# Nanobody recognition of a putative Sulfolobaceae transcriptional regulator

The target is a putative transcriptional regulator from the archaeal family Sulfolobaceae, possibly a single domain of it. The binder is a nanobody, and numbering runs sequentially along each chain.

Target: MLYKLDEVIENKGWDTRKKILELLQSKEMTAYEISKILELNYSTVKYHLELLERVGLVTVKKDKRNRYLYKANNNIKILNLIDK

Starting binder: EVQLVESGGGVVQPGGSLRLSCAASGFTFDTNVMYWYRQAAGIERELIADISATGSALYVDSVKGRFTISRDNSENTMYLQMNSLRAEDTGLYYCAKLRDGALGLELLSDNYAYWGQGTLVTVSS

This is the structural model for those sequences.
């Protein structure tokens, strides 16, 4: 089943996805960097990042070395709805 | 200006195959999730597959095992290989991307996404 925003927020794993979003508020990071900070398997981090990407909560860019850097969507309205 | 142009539609017999293309311009293709939708007559558009920036694909159950989404970031083009086609696959096929800052796949209406013009697939039976 392809994802709706409510399903990403409401399903299991939201606590992990919220931690990822909080990290990305301060800094753009690769999936590897996130996995090291949160002490999670790379594949677990990639799974959560791809869910967030598919619903637009995370966006992607490439750095000068062609690495994929993940970035939280800067829409404050969404973050307020999710946190409270 | 964002442009998405679908091609490769046509008339095929049940069990046949088609390969659709989505040529993209006006945005950074290789960092965007891309989506395929289809619309049969009298039905709302349905999302059938998507592909992440890094090439990871997801499918709805009705097309799993028959359709393969792929992308060529050097050509700014997404593809949909459709095998084992059935009458219920008949419809207008669109590629899409989210507008910058847009959220939620449930909101992939014209207000939250860019769409192509569509390419018609007809499975005759």
């Amino acid at each position: 089943m392809l994802y709706k925003l409510d399903e990403v927020i409401e399903n299991k794993g939201w606590d992990t996805r919220k931690k990822i979003l909080e990290l990305l508020q301060s800094k753009e990071m690769t999936a590897y960097e996130i996995s090291k900070i949160l002490e999670l398997n790379y594949s677990t981090v990639k799974y959560h990042l791809e869910l967030l990407e598919r619903v637009g909560l995370v966006t992607v860019k490439k750095d000068k070395r062609n690495r994929y850097l993940y970035k939280a969507n800067n829409n404050i309205k969404i973050l307020n709805l999710i946190d409270k | 200006e964002v442009q998405l142009v679908e091609s490769g539609g046509g008339v095929v017999q049940p069990g046949g195959s088609l390969r659709l293309s989505c040529a993209a311009s006006g945005f950074t293709f290789d960092t965007n999730v891309m989506y395929w939708y289809r619309q049969a007559a009298g039905i709302e558009r349905e999302l059938i597959a998507d592909i992440s920036a890094t090439g990871s694909a997801l499918y709805v159950d009705s097309v799993k095992g028959r359709f393969t989404i792929s992308r060529d970031n050097s050509e700014n083009t997404m593809y949909l290989q459709m095998n084992s086609l059935r009458a219920e696959d008949t419809g207008l096929y669109y590629c899409a991307k989210l507008r910058d800052g847009a959220l939620g796949l449930e909101l992939l209406s014209d207000n939250y996404a860019y769409w192509g013009q569509g390419t018609l697939v007809t499975v005759s039976s």

The site on the target includes helical residues Lys46, Glu50, Glu53, Arg54 and Val55, strand residues Val60 to Lys62 and Tyr68, the N-terminus, and the stretch from Asn73 to Lys77. The binder meets it mainly through its three variable loops, CDR1 to CDR3. All structures and outcomes here are computed predictions for the interface, not measurements.

1. D50V, T54V and E106K alter the starting binder, our first working design. Its Asp50 forms a salt bridge with target Arg54, its Thr54 contacts target Lys46 and Tyr68, and its Glu106 rests against target Lys4. The variant is predicted to lose much of its affinity. No reliable binding geometry emerges, and removal of the salt bridge is one plausible cause.

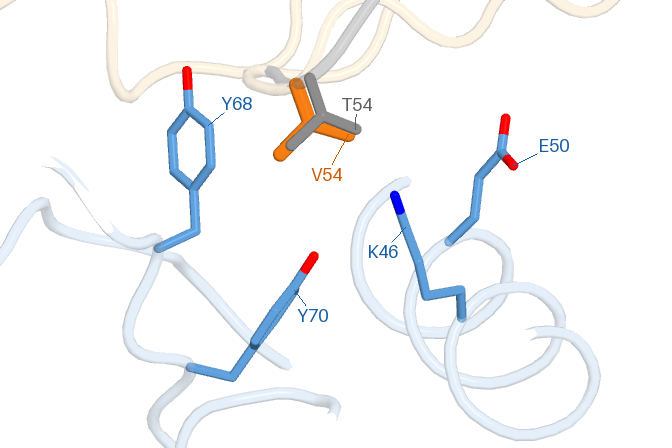
T54V is shown with target Lys46, Glu50, Tyr68 and Tyr70, with the old side chain gray, the new one orange and target residues blue. Throughout, dashed lines are the polar contacts of just the one model drawn; the discussion ignores those that don't recur across predictions.

2. D50W, A53R, S56Y and A57W enlarge four CDR2 residues that lie along target Glu50, Glu53 and Arg54. The modelled grip loosens greatly. The binder cannot be placed with confidence, perhaps because the loop no longer fits against the helix.

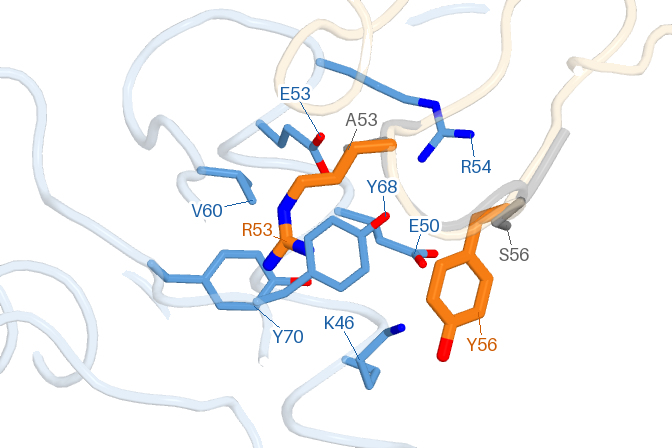
S56Y and A53R are laid onto the earlier pose near target Glu50, Glu53 and Arg54.

3. A57P replaces an alanine that only grazes target Arg54. Against the working design, it likely wins on binding, and it is carried forward. Proline makes the same marginal contact, while binder Leu103 loses its packing against target Leu57. The contacts do not explain the gain, though proline may stiffen CDR2 in a useful shape.

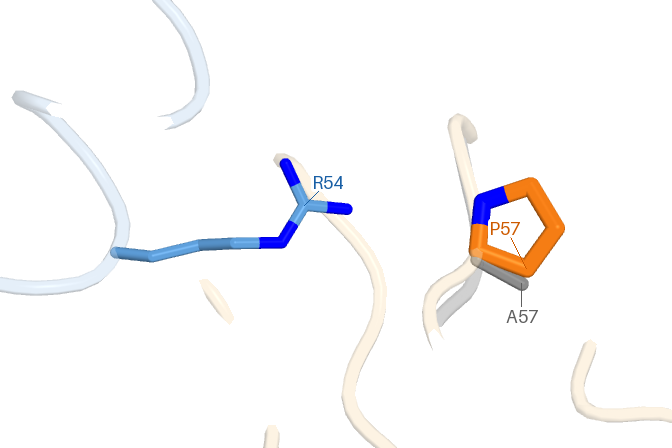
A57P is shown beside target Arg54.

4. D50E adds one methylene to the side chain paired with target Arg54. The interface is expected to become far weaker. No dependable pose is found. Since the charge is unchanged, the position seems to require the shorter reach of aspartate.

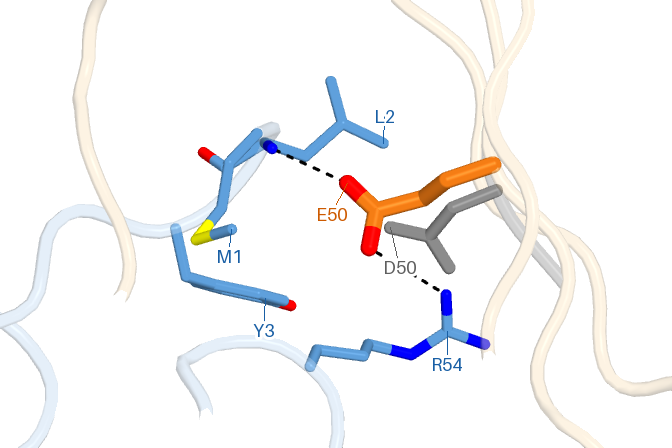
D50E is shown with target Met1, Leu2, Tyr3 and Arg54.

5. D30E, T31Y, S52T and E106G change residues that touch, respectively, target Lys62, the Val60–Lys61 pair, Glu50 and Lys4. Put simply, the binder is predicted to stick more tightly, and all four are kept. Its Glu30 preserves the salt bridge to target Lys62, and its Tyr31 lies against target Lys61 and Lys62. Binder Thr52 trades a hydrogen bond for wider packing across target Glu50, Glu53 and Arg54. This packing may outweigh the hydrogen bonds that binder Thr54 also loses, but no replacement can be credited alone.

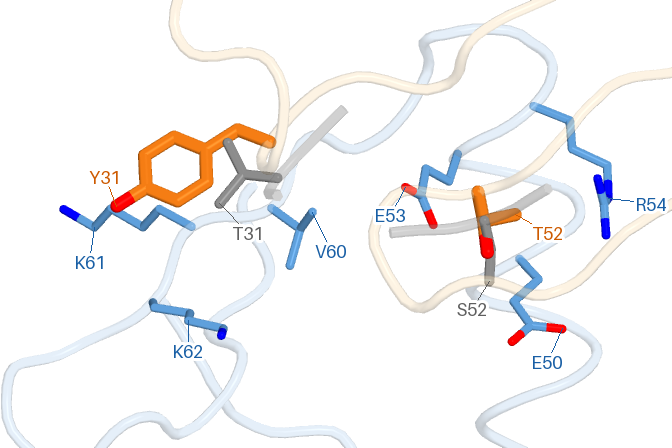
S52T and T31Y are shown with target Glu50, Glu53, Arg54, Lys61 and Lys62.

6. D50R, T54N and L105N replace the partners of target Arg54 and Tyr68, along with a leucine that now lacks a stable contact. Predicted affinity falls steeply. The pose is uncertain, but an arginine facing target Arg54 would plausibly turn attraction into repulsion.

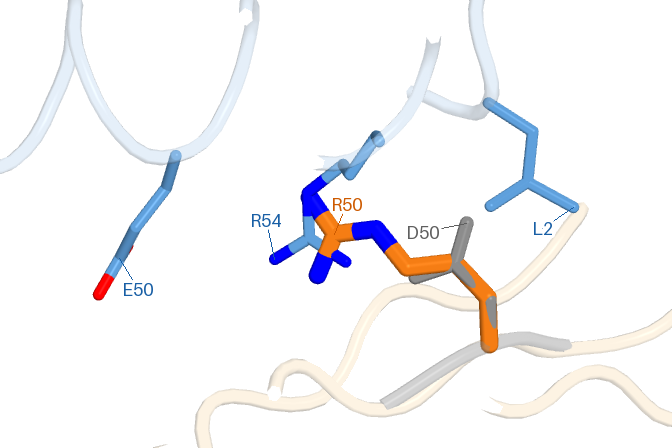
D50R is laid onto the earlier pose near target Leu2, Glu50 and Arg54.

7. Y31P, D50S, P57A and L105F change the tyrosine on target Lys61 and Lys62, the aspartate on target Arg54, and two residues with little contact. The computed grip loosens sharply. Binder Phe105 reaches target Leu5, but Pro31 hardly meets the target, and Ser50 offers target Arg54 only a hydrogen bond. The lost charge pair and tyrosine packing probably outweigh the new contact.

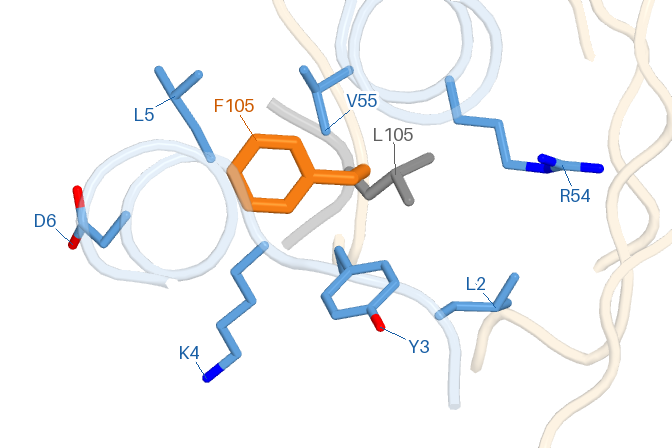
L105F is shown with target Leu2 to Asp6, Arg54 and Val55.

8. G104A adds a methyl group where the binder backbone hydrogen-bonds to that of target Val55. It likely ties with the working design and is not adopted. Alanine keeps the bond and packs against that valine, while binder Asp50 gains a hydrogen bond to target Tyr3 and binder Thr52 leaves target Glu50. These small changes may cancel.

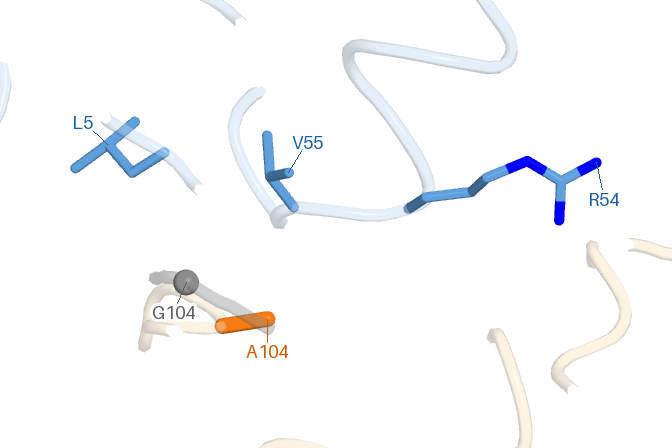
G104A is shown with target Leu5, Arg54 and Val55.

9. Y31P, A53V and Y59F replace the tyrosine on target Lys61 and Lys62, an alanine whose backbone bonds to target Glu53, and a tyrosine skimming the target's N-terminus. The interface is expected to weaken. Binder Val53 adds packing against target Glu53, Val60 and Tyr68, but Pro31 merely brushes the target strand. Losing the ring at position 31 is a likely cost.

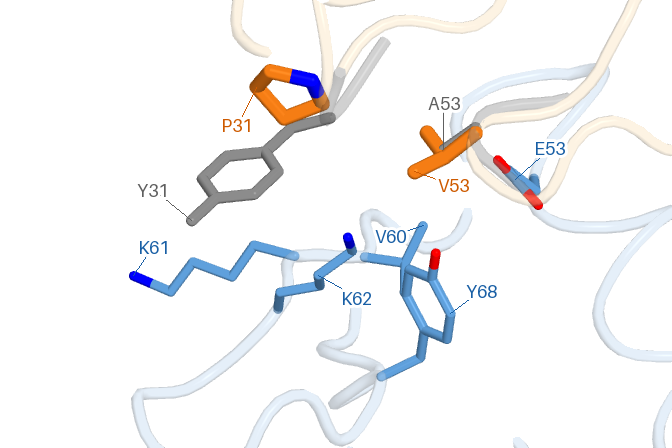
A53V and Y31P are shown with target Glu53, Val60 to Lys62 and Tyr68.

10. G106E restores glutamate where glycine scarcely reaches target Lys4. The binder is predicted to stick about as before, so glycine stays. The glutamate finds no lasting partner, which may explain the tie.

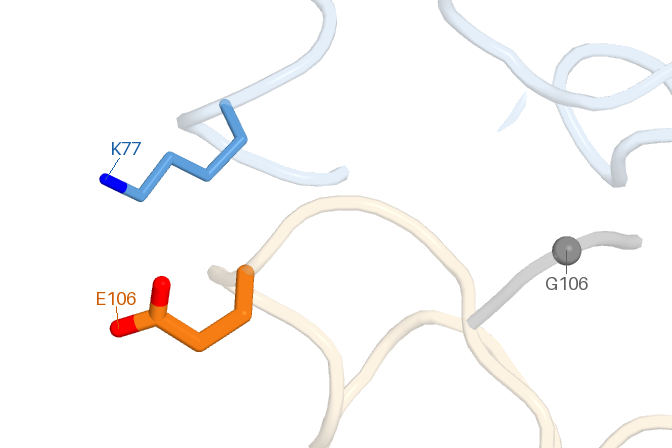
G106E is shown near target Lys77, with the old binder laid onto the new pose.

11. Y31E, T52H and G101Q alter the tyrosine on the target strand, the threonine on the target helix, and a glycine whose backbone bonds to target Asn73 and Asn75. The variant suffers a large loss of predicted affinity. No trustworthy pose results, possibly because all three loops are disturbed at once.

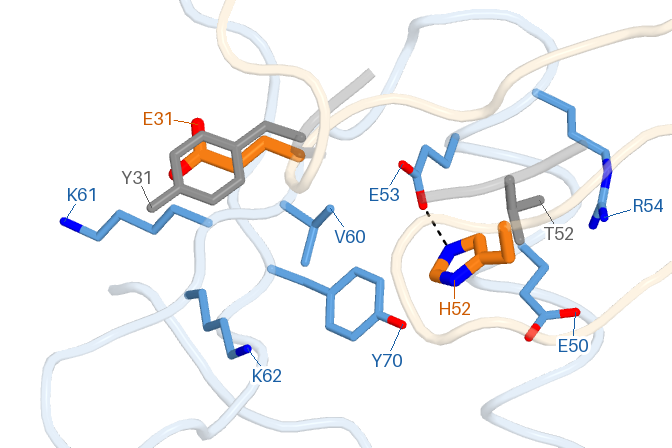
T52H and Y31E are shown with target Glu50, Glu53, Arg54, Lys61 and Lys62.

12. Y35M, G104A and L105E replace a tyrosine bonded to the backbone of target Arg54, the glycine bonded to target Val55, and an unengaged leucine. The modelled grip tightens, and this becomes the working design. Binder Met35 has no stable contact, but Ala104 now bonds to the backbones of both target Leu5 and Val55. Binder Glu105 lies against target Leu5 and forms a salt bridge with target Lys77. Because G104A alone ties, the gain probably needs at least one companion replacement, with the new charge pair a good candidate.

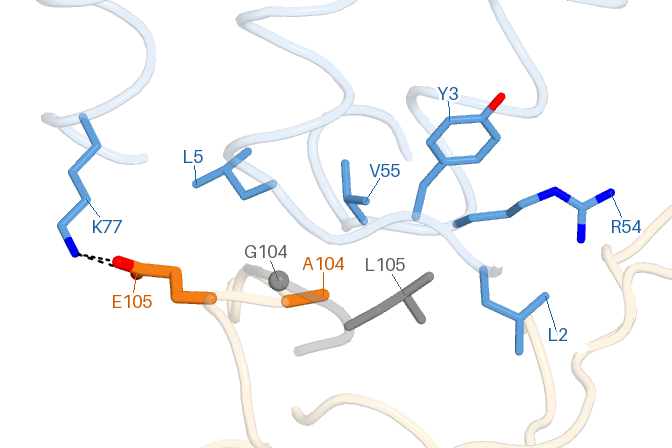
G104A and L105E are shown with target Leu5, Val55 and Lys77.

13. L103G removes a side chain nestled against target Leu5, Gly56 and Leu57. Against the working design, it likely loses on binding. Glycine makes only glancing contacts, and several polar links elsewhere disappear. The leucine appears to anchor CDR3 on this nonpolar patch.

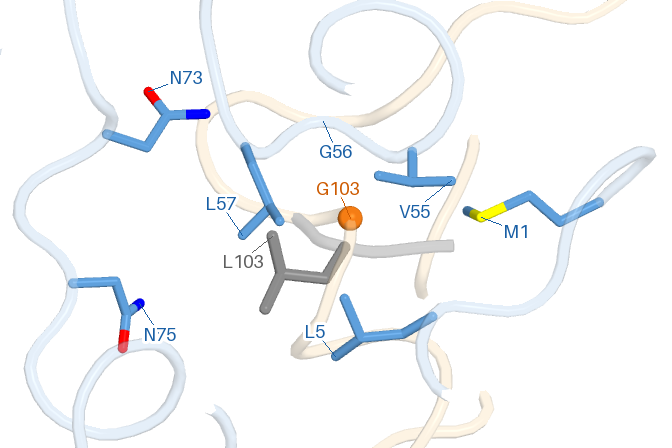
L103G is shown with target Leu5, Val55, Gly56 and Leu57.

14. L58Y, L98W and A102L enlarge a leucine resting on target Tyr3 and Arg54 and two residues at the edge of target Val55 and Gly56. The computed interface becomes much weaker. Binder Trp98 gains packing and a hydrogen bond, but the pose shifts. Binder Leu103 loses target Leu5 and Gly56, and binder Glu30 loses its salt bridge, suggesting that added bulk displaces established contacts.

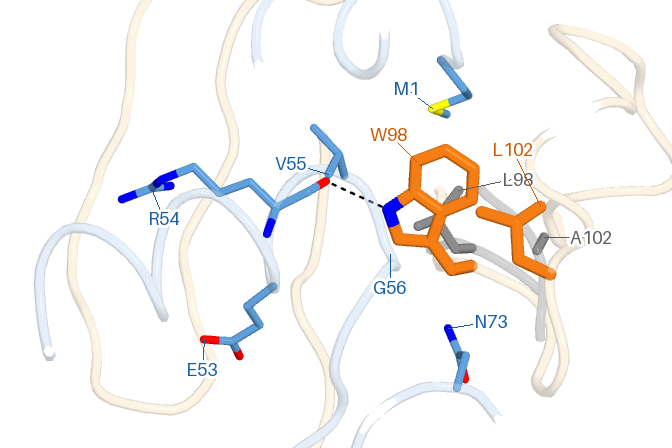
L98W and A102L are shown with target Met1, Arg54, Val55, Gly56 and Asn73.

15. T52R, P57Y, G101H and G106Q replace the threonine on the target helix, the proline near target Arg54, and the glycines by target Asn73 and Lys4. In short, the binder is predicted to stick far less tightly. Crowding is possible, but without a credible pose the cause remains open.

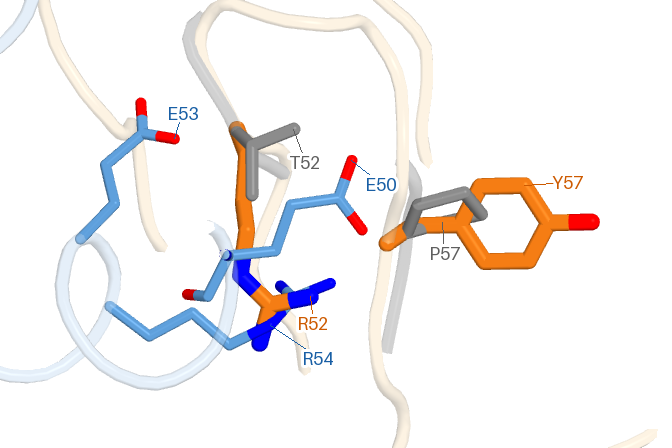
T52R and P57Y are laid onto the earlier pose beside target Glu50, Glu53 and Arg54.

16. G106E again replaces the glycine near target Lys4, this time next to binder Ala104 and Glu105. The variant loses predicted affinity. Glutamate still has no steady partner, and binder Ala104 loses its backbone bond to target Leu5. That bond is absent from the design on which G106E ties, so glycine may matter only once the loop makes it.

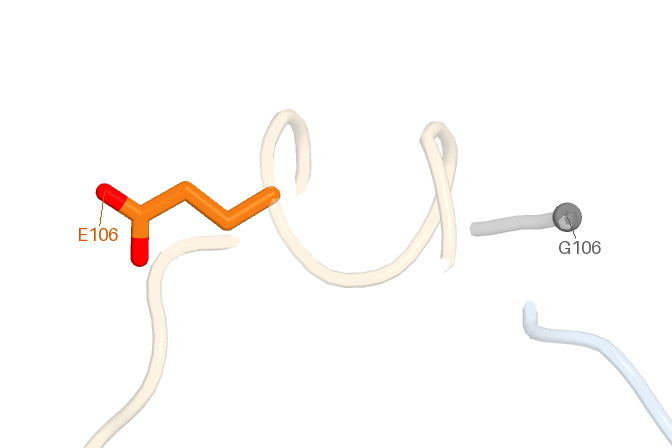
G106E is shown with the old binder laid onto the new pose and no target residue close enough to draw.

17. Y31T, D50S and P57A change the tyrosine spanning target Val60 to Lys62, the aspartate paired with target Arg54, and the nearby proline. The predicted grip loosens greatly. Binder Thr31 touches target Val60 and Lys61 but misses Lys62, and binder Ser50 again substitutes a hydrogen bond for the salt bridge. As in variant 7, a neutral partner seems insufficient for the arginine, although D50S is not tested alone.

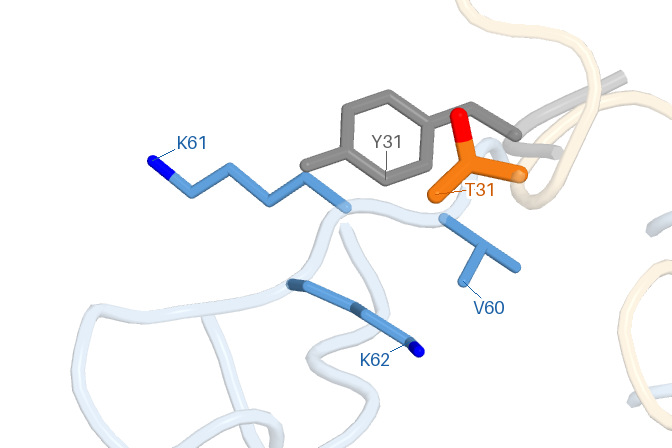
Y31T is shown with target Val60, Lys61 and Lys62.

18. S56Y, L98I, G101Y and A102V replace a serine bonded to target Glu50 and Arg54, the glycine bonded to target Asn73, and two lightly engaged CDR3 residues. The variant likely loses to the working design by a wide margin. Both new tyrosines pack against the target at the expense of hydrogen bonds, and the pose shifts. CDR1 loses contacts with target Lys62 and binder Leu103 leaves target Leu5, losses that the new packing apparently cannot repay.

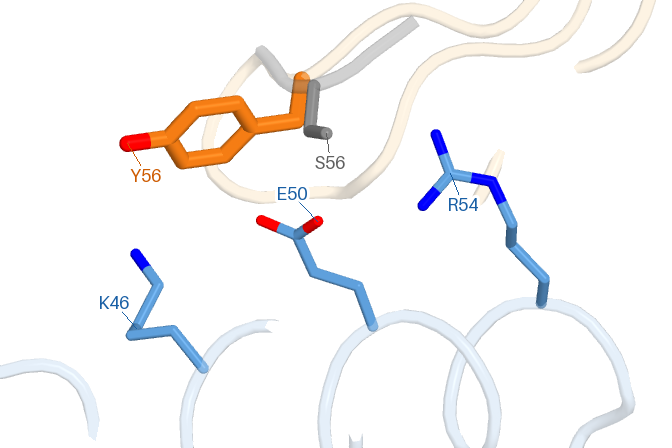
S56Y is shown with target Lys46, Glu50 and Arg54.

The best design overall is variant 12, which carries D30E, T31Y, Y35M, S52T, A57P, G104A, L105E and E106G. Its interface is modelled with confidence, and it is predicted to bind far better than the start.

Final binder: EVQLVESGGGVVQPGGSLRLSCAASGFTFEYNVMMWYRQAAGIERELIADITATGSPLYVDSVKGRFTISRDNSENTMYLQMNSLRAEDTGLYYCAKLRDGALAEGLLSDNYAYWGQGTLVTVSS

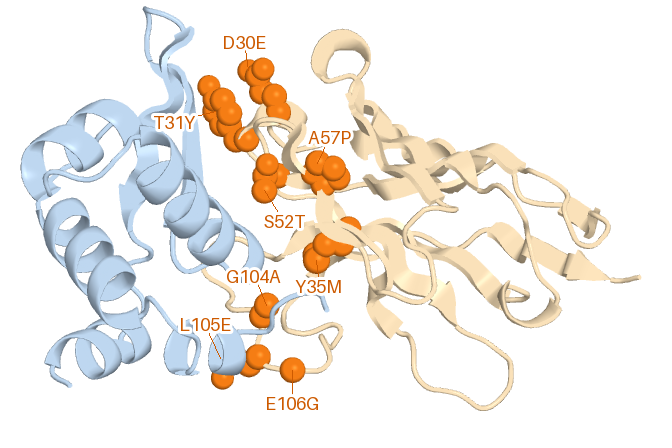
The final complex is shown with the target pale blue, the binder pale orange and side chains that differ from the start as orange spheres.

The predictions favor a binder that pairs Asp50 with target Arg54 and sets nonpolar Leu103 against target Leu5, Gly56 and Leu57. Single replacements support both choices, along with proline at binder position 57 and, in the final CDR3, glycine at 106. Grouped replacements suggest an aromatic residue at binder position 31 along the target's strand lysines, acidic residues at 30 and 105 for target Lys62 and Lys77, and small hydroxyl side chains at 52 and 56 against the target helix. Small residues at binder positions 101 and 104 appear to suit close backbone hydrogen bonding. The predictions disfavor every variant that replaces binder Asp50, even with glutamate, as well as combinations that put proline at 31 or bulky side chains at 52, 56 or 101.